# A nanobody across the helices and strand edge of a Bacillaceae monooxygenase

The surface covered by this nanobody combined a helical stretch, a neighbouring β-strand and a few loop residues on an antibiotic biosynthesis monooxygenase from Bacillaceae. The structures and binding effects described here were all predicted, and none came from measurements.

Target sequence: MITINAIIKAKQGQEQALFEEMKKAVEPSQSEEGCMEYTLHRSLDDEGTFVFYETWKDETALKAHIESDHYQAYRKATADLTDSRTVHKLQKV

Starting nanobody, 113 residues: DVQLQASGGGSVQAGGSLRLSCVASQNVSSFLITGWYRQVPGSQRERVALIFRDDPDYAGSVEGRFTISRDNAKNSIYLQMNNLKPEDSAVYYCRAEGLNIYWGQGTQVTVSS

Predicted complex (target, then binder):
């Protein structure tokens, strides 16, 4: 079981556009067989910071997600909207 | 930890050419997106060109003049800049994206009329 915290900060002025594109990824990702949780959060302190909180069954499920058409489309659509991405790959202890 | 080292900047007259290089500390084929951005003082970094998987995409202001390429054997990303204009003067940064985003140090390009 793998937990992902993907912390994504928008370019200045692109906060809403980034949010709209990230929202498009939620439902398709939740429909993946190996997806146990996939939720989008907005920072209460910084309007341009968003977090995907994800739980995947195993490495195979995570790899399938990264290779999926909906993930690839989301990454392409957000590349010029995003200032930084910091992804933590975690194991529950 | 990924490190990107950009080089190849310099001063040229308008109409001239430069080639920028960016060497990655790991295999560039492992990145989903690689590209070049540029920044003038007081502005945000703007996209110049990027490769998504194997497909290049260019800002309209450079299309037809700039060519982005990748050499997986040398872990390098290149930007060939032809027919340079004073408006192209900026600090150029390479950027690579896997799960995280990585930026290289900038290389200055100065185009004089």
């Amino acid at each position: 079981m793998i937990t992902i915290n993907a912390i994504i900060k928008a370019k200045q002025g692109q906060e809403q556009a980034l949010f709209e594109e990230m929202k498009k990824a939620v439902e398709p990702s939740q429909s993946e067989e190996g997806c146990m949780e996939y939720t989008l959060h907005r920072s209460l302190d910084d309007e341009g910071t968003f977090v995907f909180y994800e739980t995947w069954k195993d490495e195979t499920a995570l790899k399938a997600h990264i290779e999926s058409d909906h993930y690839q489309a989301y990454r392409k659509a957000t590349a010029d909207l995003t200032d930084s991405r910091t992804v933590h790959k975690l194991q529950k202890v | 930890d990924v490190q990107l080292q950009a080089s190849g900047g310099g001063s040229v007259q308008a109409g001239g050419s430069l080639r920028l290089s960016c060497v990655a500390s790991q295999n560039v084929s492992s990145f989903l997106i690689t590209g070049w951005y540029r920044q003038v003082p007081g502005s945000q970094r703007e996209r110049v060109a990027l490769i998504f998987r194997d497909d290049p995409d260019y800002a309209g202001s450079v299309e037809g003049r700039f060519t982005i390429s990748r050499d997986n054997a040398k872990n390098s990303i290149y930007l060939q800049m032809n027919n340079l204009k004073p408006e192209d003067s900026a600090v150029y940064y390479c950027r690579a994206e896997g799960l995280n985003i990585y930026w290289g140090q900038g290389t200055q390009v100065t185009v004089s009329s």

Numbering runs sequentially along each chain, not by an antibody scheme. In the starting model, the nanobody's CDR1 and CDR2 loops rested on the target's helix around Gln72, Arg75 and Lys76. CDR3 reached from that helix to the strand at Ser84 to Val87, while the framework met the target's Gln12 and Asp80. A script chose the swaps, and each candidate was built from and compared with the working design, the best one up to that point.

## CDR3 along the target's strand

The first candidate, Asn100Trp in CDR3, was predicted to bind much more loosely than the start. Asn100 had hydrogen-bonded to the backbone of the target's Val87, whereas the tryptophan version had no reliable placement on the target. A small polar side chain may suit this strand better than a bulky ring.

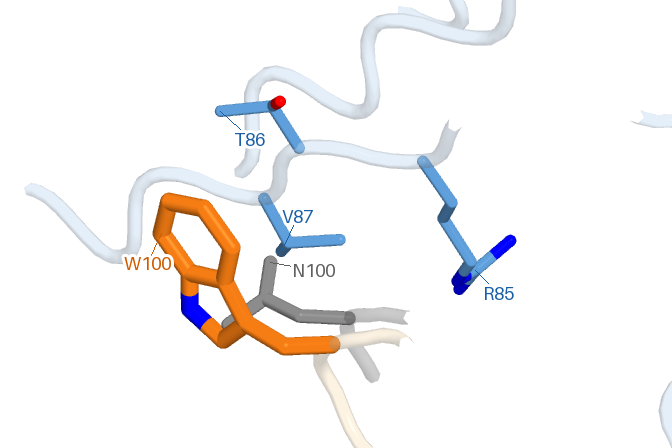
Asn100Trp beside the target's Arg85, Thr86 and Val87, with the old side chain gray, the new one orange and target residues blue. Each close-up shows one of several predicted models, with close polar atoms joined by dashes; some don't hold up in repeat predictions, and the text doesn't count them.

With Arg95Phe, also in CDR3, computed binding deteriorated sharply. The arginine had hydrogen-bonded to the backbone of the target's Ala79 and Thr82, which a phenyl ring cannot do. Phe95 found no lasting contact and the nanobody shifted, with its Gln44 leaving the target's Gln12. Arg95 probably served as an anchor.

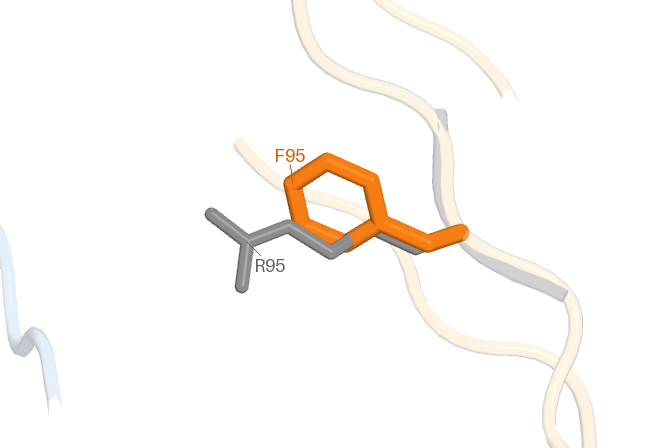
Arg95Phe, with the old binder laid onto the new pose and no target residue near enough to draw.

Leu32Ser in CDR1, together with Glu97Met and Ile101Thr in CDR3, looked like a big step backward in the model. Leu32 had lain against the target's Gln72 and Arg75, Glu97 had formed a salt bridge with Arg75, and Ile101 had sat along the strand. The candidate could not be placed with confidence, and no single swap could be blamed.

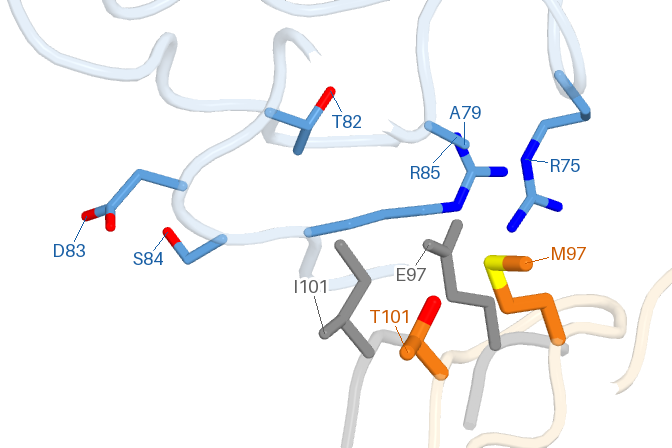
Ile101Thr and Glu97Met near the target's Arg75, Ala79 and Thr82 to Arg85.

## CDR1 and CDR2 over the helix

The nanobody with Arg53Thr in CDR2 was expected to bind less avidly. Old and new side chains alike only grazed the target's Gln72, but the backbone hydrogen bond between the binder's Ile101 and the target's Arg85 disappeared. The local contacts did not explain that distant loss.

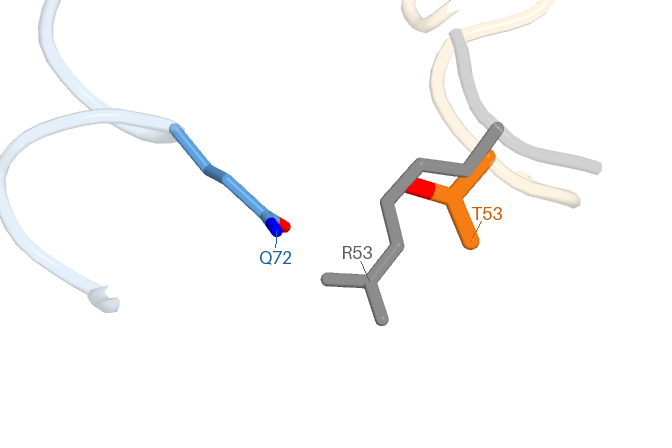
Arg53Thr beside the target's Gln72.

Predicted binding for Ile33Leu in CDR1 was worse than for the working design. Both isomers just brushed the target's Arg75 and Ala79. The binder's Tyr37 gained a hydrogen bond to the target's Asp80, but Gln44 lost the target's Gln12 and Arg95 lost its Thr82. Moving the side chain's branch may have changed how the nanobody sat.

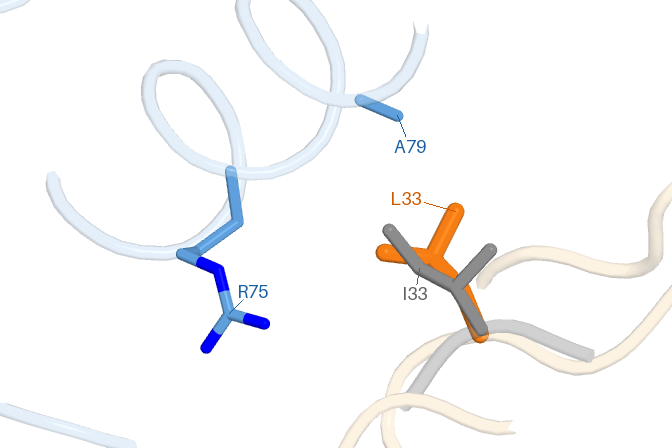
Ile33Leu near the target's Arg75 and Ala79.

A CDR2 candidate carrying Arg53Lys, Asp55Thr and Pro56Ile was predicted to bind more avidly. Lys53 hydrogen-bonded to the target's Gln72, which the arginine had only skimmed. Thr55 came into faint contact with the target's Lys76, and position 56 still had no lasting contact. In the framework, Glu46 gained a salt bridge with the target's Lys11. The new polar links may have helped, though the credit could not be divided among the swaps. All three entered the working design.

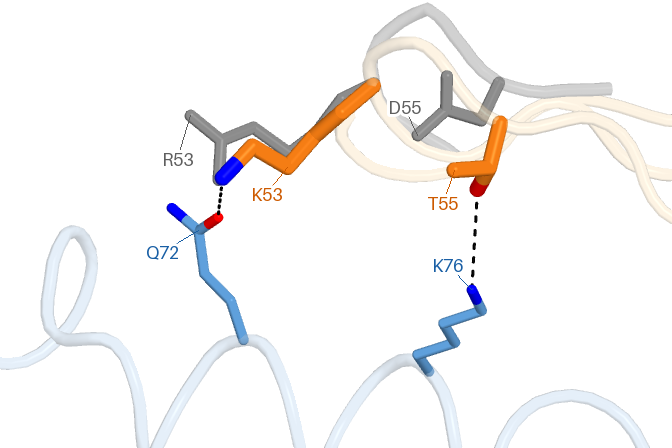
Arg53Lys and Asp55Thr near the target's Gln72 and Lys76.

Asp57His, farther along CDR2, loosened predicted binding. The aspartate had no persistent partner, and the histidine merely grazed the target's Lys76. Removing a negative charge near that lysine may have cost some attraction, but the contacts offered no clear explanation.

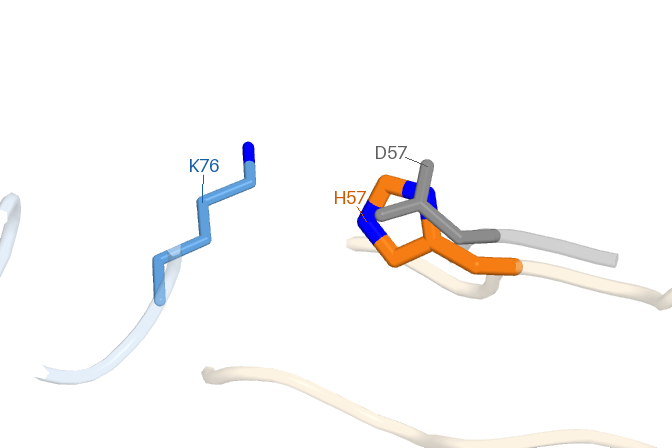
Asp57His near the target's Lys76.

With Leu32Phe in CDR1, modelled binding deteriorated. Leucine had rested on the target's Gln72 and Arg75; the ring kept Arg75 and reached Ile66 and Tyr71. Meanwhile, the binder's Phe52 and Lys53 both lost the target's Gln72. The larger side chain seemed to buy its hydrophobic contacts at CDR2's expense.

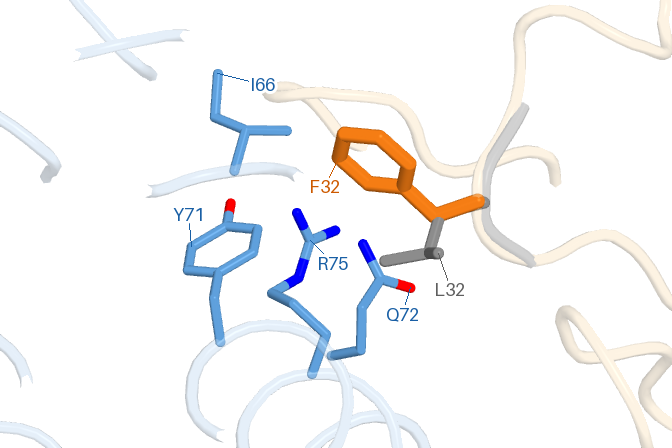
Leu32Phe among the target's Ile66, Tyr71, Gln72 and Arg75.

## The loops around Arg75 and Val87

Lys53Arg in CDR2, combined with Leu99Asn and Asn100His in CDR3, looked like a major setback in the prediction. Arg53 leaned on the target's Gln72 without the lysine's hydrogen bond. Asn99 kept the target's Val87 but lost Ile66, and His100 lay against Thr86 instead of bonding to the Val87 backbone. Any of these losses could have contributed.

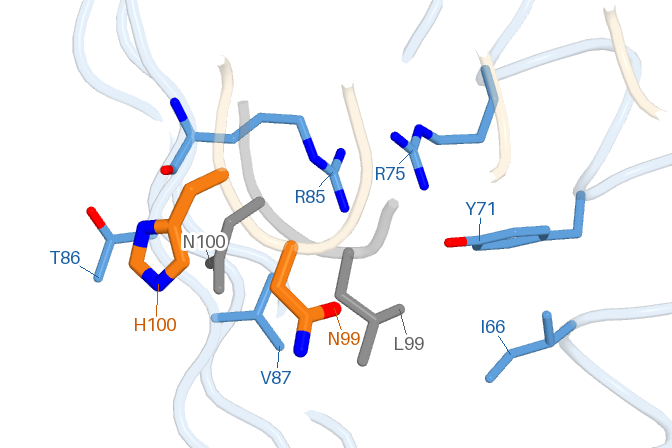
Leu99Asn and Asn100His near the target's Ile66, Tyr71, Arg75 and Arg85 to Val87.

The binder with Ile33Glu in CDR1 and Leu50Trp and Thr55Gln in CDR2 was expected to bind far less avidly. Glu33 turned a glancing contact into a salt bridge with the target's Arg75, while positions 50 and 55 remained marginal, near the target's Ala79 and Lys76. The nanobody adopted a different pose, however. Added charge or bulk may have disturbed the fit by more than the salt bridge could repay.

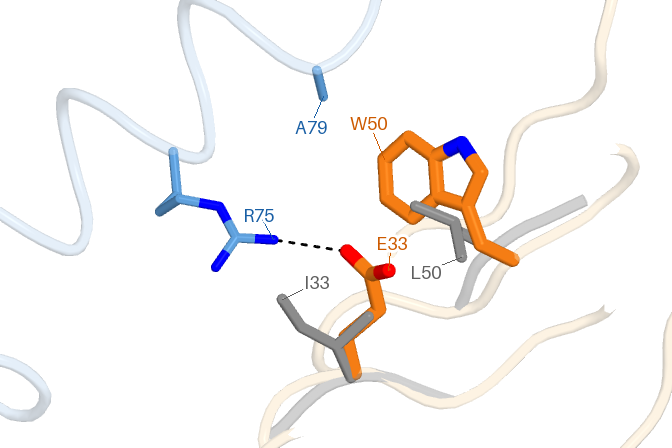
Ile33Glu and Leu50Trp near the target's Arg75 and Ala79, with the old binder laid onto the new pose.

Computed binding for Leu32Thr and Ile33Leu in CDR1, plus Leu99Ala in CDR3, was far worse. No dependable pose emerged. The candidate had shortened both the leucine on the target's Arg75 and the one on its Ile66 and Val87, so lost hydrophobic packing was a plausible cause, although the swaps' effects could not be separated.

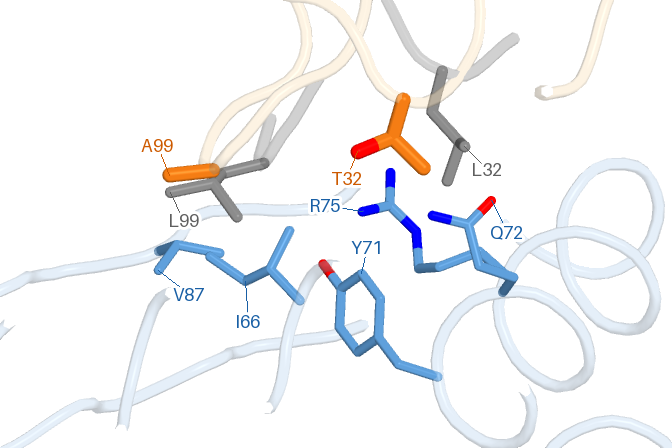
Leu99Ala and Leu32Thr near the target's Ile66, Tyr71, Gln72, Arg75 and Val87.

The Gly98Asp candidate, in CDR3, was predicted to bind more avidly. Position 98 kept its backbone hydrogen bond to the target's Arg75, the new side chain found no partner, and the binder's Leu32 lost the target's Gln72. These contacts did not explain the gain. Aspartate may have stiffened the loop or complemented the target's nearby arginines. It joined the working design.

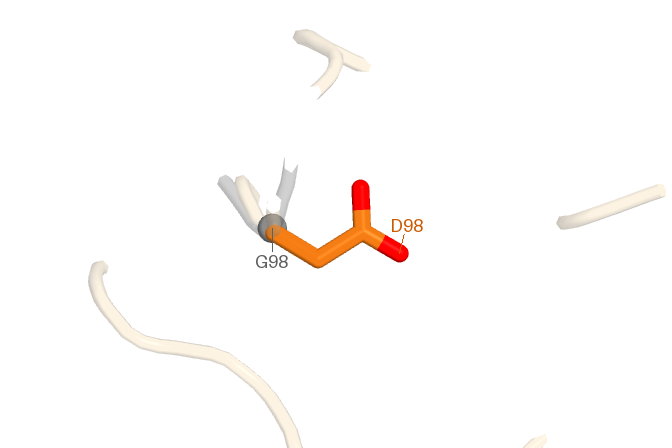
Gly98Asp, with no target residue near enough to draw.

Leu99Asn alone, in CDR3, loosened predicted binding greatly. Asparagine preserved the backbone hydrogen bond to the target's Arg85 and the contact with Val87, but again lost Ile66. The binder's Glu46 also lost its salt bridge with the target's Lys11. A polar amide was probably a poor match for the greasy Ile66 and Val87 patch, and this swap could have accounted for much of the earlier decline when it came with Lys53Arg and Asn100His.

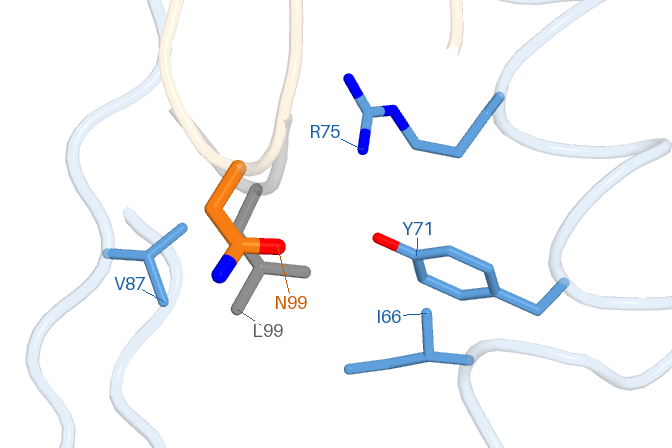
Leu99Asn near the target's Ile66, Tyr71, Arg75 and Val87.

## The helix face and the strand edge

With Phe52Gly in CDR2, computed binding fell steeply. The ring had lain across the target's Gln72 and Lys76, and without it the model could not settle on a pose. Long polar side chains offer carbon-rich stems to pack against, and glycine presumably left these uncovered.

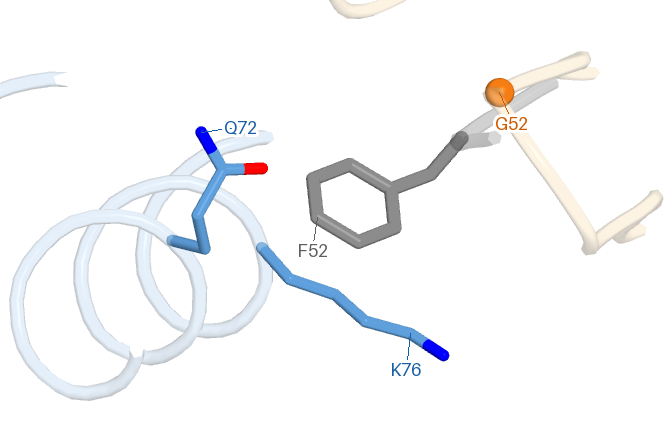
Phe52Gly near the target's Gln72 and Lys76, with the variant laid onto the earlier design's pose.

Ile101Phe in CDR3 looked like a large step backward in the model. The ring touched the target's Thr82, Ser84 and Arg85 just as isoleucine had, but the backbone-to-backbone hydrogen bond with Arg85 was gone. The binder's Arg95 also lost the target's Thr82. The extra bulk may have held the two backbones apart.

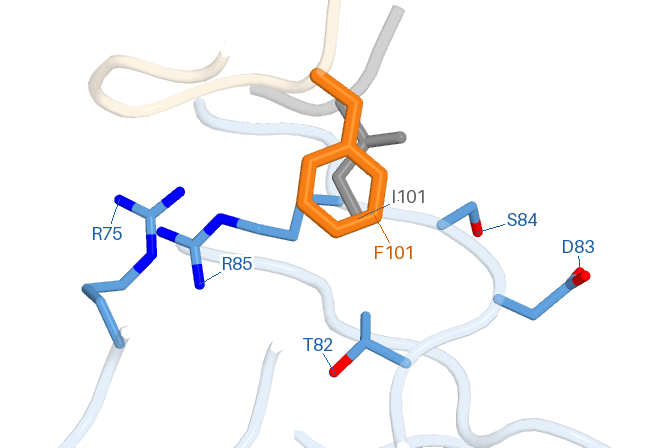
Ile101Phe near the target's Arg75 and Thr82 to Arg85.

The binder with Phe52Lys in CDR2 was expected to bind much less avidly. Lysine kept the ring's contact with the target's Lys76 but not with Gln72, and the binder's Ile101 lost its backbone bond to the target's Arg85. A positive charge beside the target's Arg75 and Lys76 was probably unwelcome. Taken with the glycine result, this suggested a need for a broad, uncharged side chain.

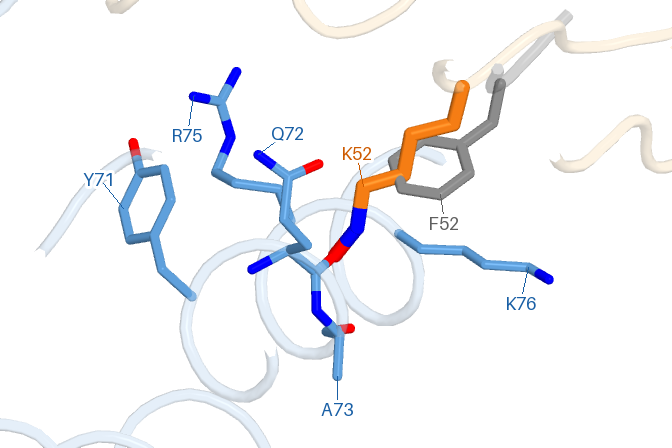
Phe52Lys beside the target's Tyr71, Gln72, Ala73, Arg75 and Lys76.

Predicted binding for Asn100Trp, now in the updated CDR3, was far worse than for the working design. This time a pose emerged, in which tryptophan kept a hydrogen bond to the target's Val87 backbone and lay against Val87 and Lys89. Yet the framework's Gln44 and Glu46 lost their links to the target's Gln12 and Lys11. Accommodating the ring may have pulled the far side of the interface out of place.

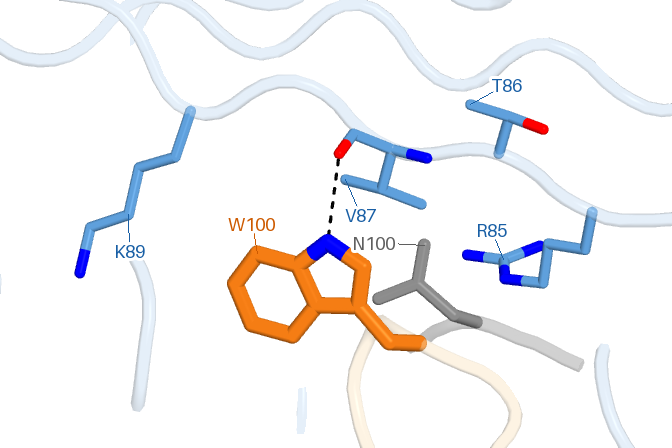
Asn100Trp near the target's Arg85, Thr86, Val87 and Lys89.

The Arg95Pro candidate, in CDR3, was predicted to bind far less avidly. Proline made no lasting contact where arginine had bonded to the target's Ala79 and Thr82 backbone, and the framework contacts rearranged. Like phenylalanine, it had no donor to offer, which supported the idea of Arg95 as an anchor.

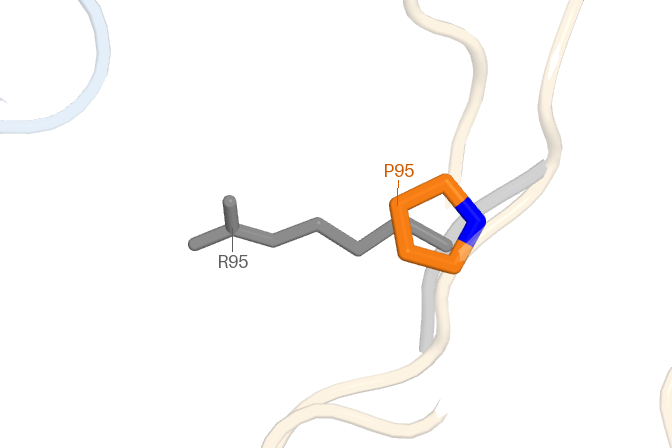
Arg95Pro, with the old binder laid onto the new pose and no target residue near enough to draw.

Ile101Thr alone, in CDR3, tightened predicted binding. Threonine gave up isoleucine's packing on the target's Thr82 and Arg85, but kept Ser84 and the backbone pairing with Arg85. Its hydroxyl also bonded to the Arg85 backbone. The binder's Arg95 lost the target's Thr82, while Ile33, Tyr37 and Phe52 gained the target's Ala79, Asp80 and Arg75, respectively. A small polar side chain apparently suited the strand edge, and it entered the working design. In hindsight, Leu32Ser and Glu97Met were the likelier trouble in the earlier triple swap, though the background differed.

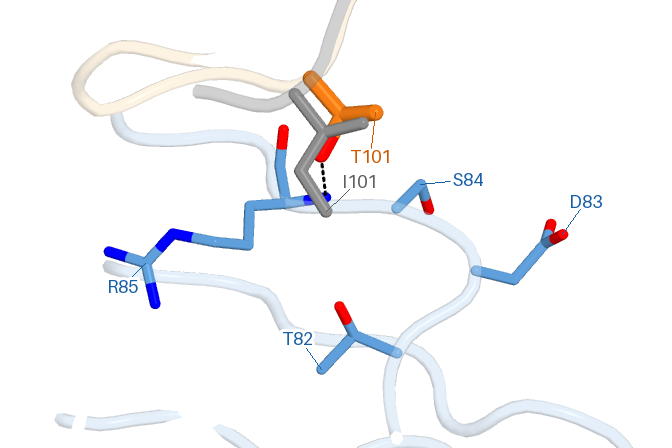
Ile101Thr beside the target's Thr82, Asp83, Ser84 and Arg85.

## The whole interface

The best design overall carried Arg53Lys, Asp55Thr, Pro56Ile, Gly98Asp and Ile101Thr. It was predicted to bind far better than the start, with a confidently modelled interface.

Final sequence: DVQLQASGGGSVQAGGSLRLSCVASQNVSSFLITGWYRQVPGSQRERVALIFKDTIDYAGSVEGRFTISRDNAKNSIYLQMNNLKPEDSAVYYCRAEDLNTYWGQGTQVTVSS

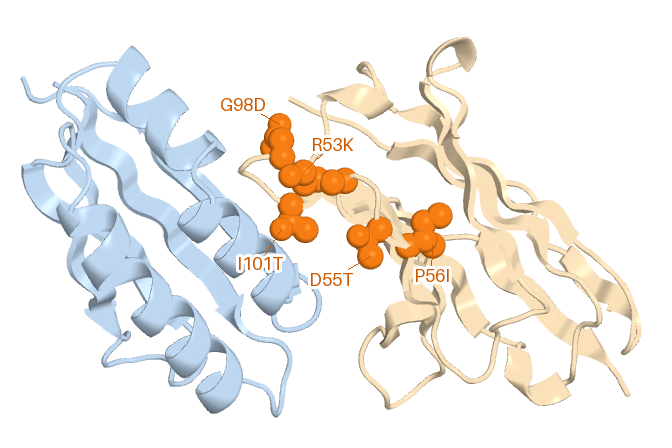
The final complex, with the target pale blue, the binder pale orange and side chains that differ from the start as orange spheres.

Along the target's strand, the predictions favored a closely fitted CDR3: hydrophobic Leu99 on the target's Ile66 and Val87, compact Asn100 bonding to the Val87 backbone, and small, polar Thr101 pairing with Arg85. Beside them, they favored a long hydrogen-bond donor, Arg95, reaching the target's Ala79 backbone.

On the helix, they favored aromatic Phe52 over the target's Arg75 and Lys76, with medium-sized hydrophobic side chains at binder positions 32 and 33. Acidic Glu97 paired with the target's Arg75, though it was never changed alone. Aspartate was preferred to glycine at binder position 98, and the CDR2 trio of Lys53, Thr55 and Ile56 was supported as a group. The framework, never swapped outside the loops, supplied salt bridges from Arg45, Glu46 and Arg47 to the target's Asp83, Lys11 and Asp80.

The predictions disfavored large rings at binder positions 32, 100 and 101, a polar amide at 99, glycine or lysine at 52, and loss of the donor at 95. Throughout, a new local contact was a poor trade when it came with the loss of backbone bonds or framework contacts elsewhere.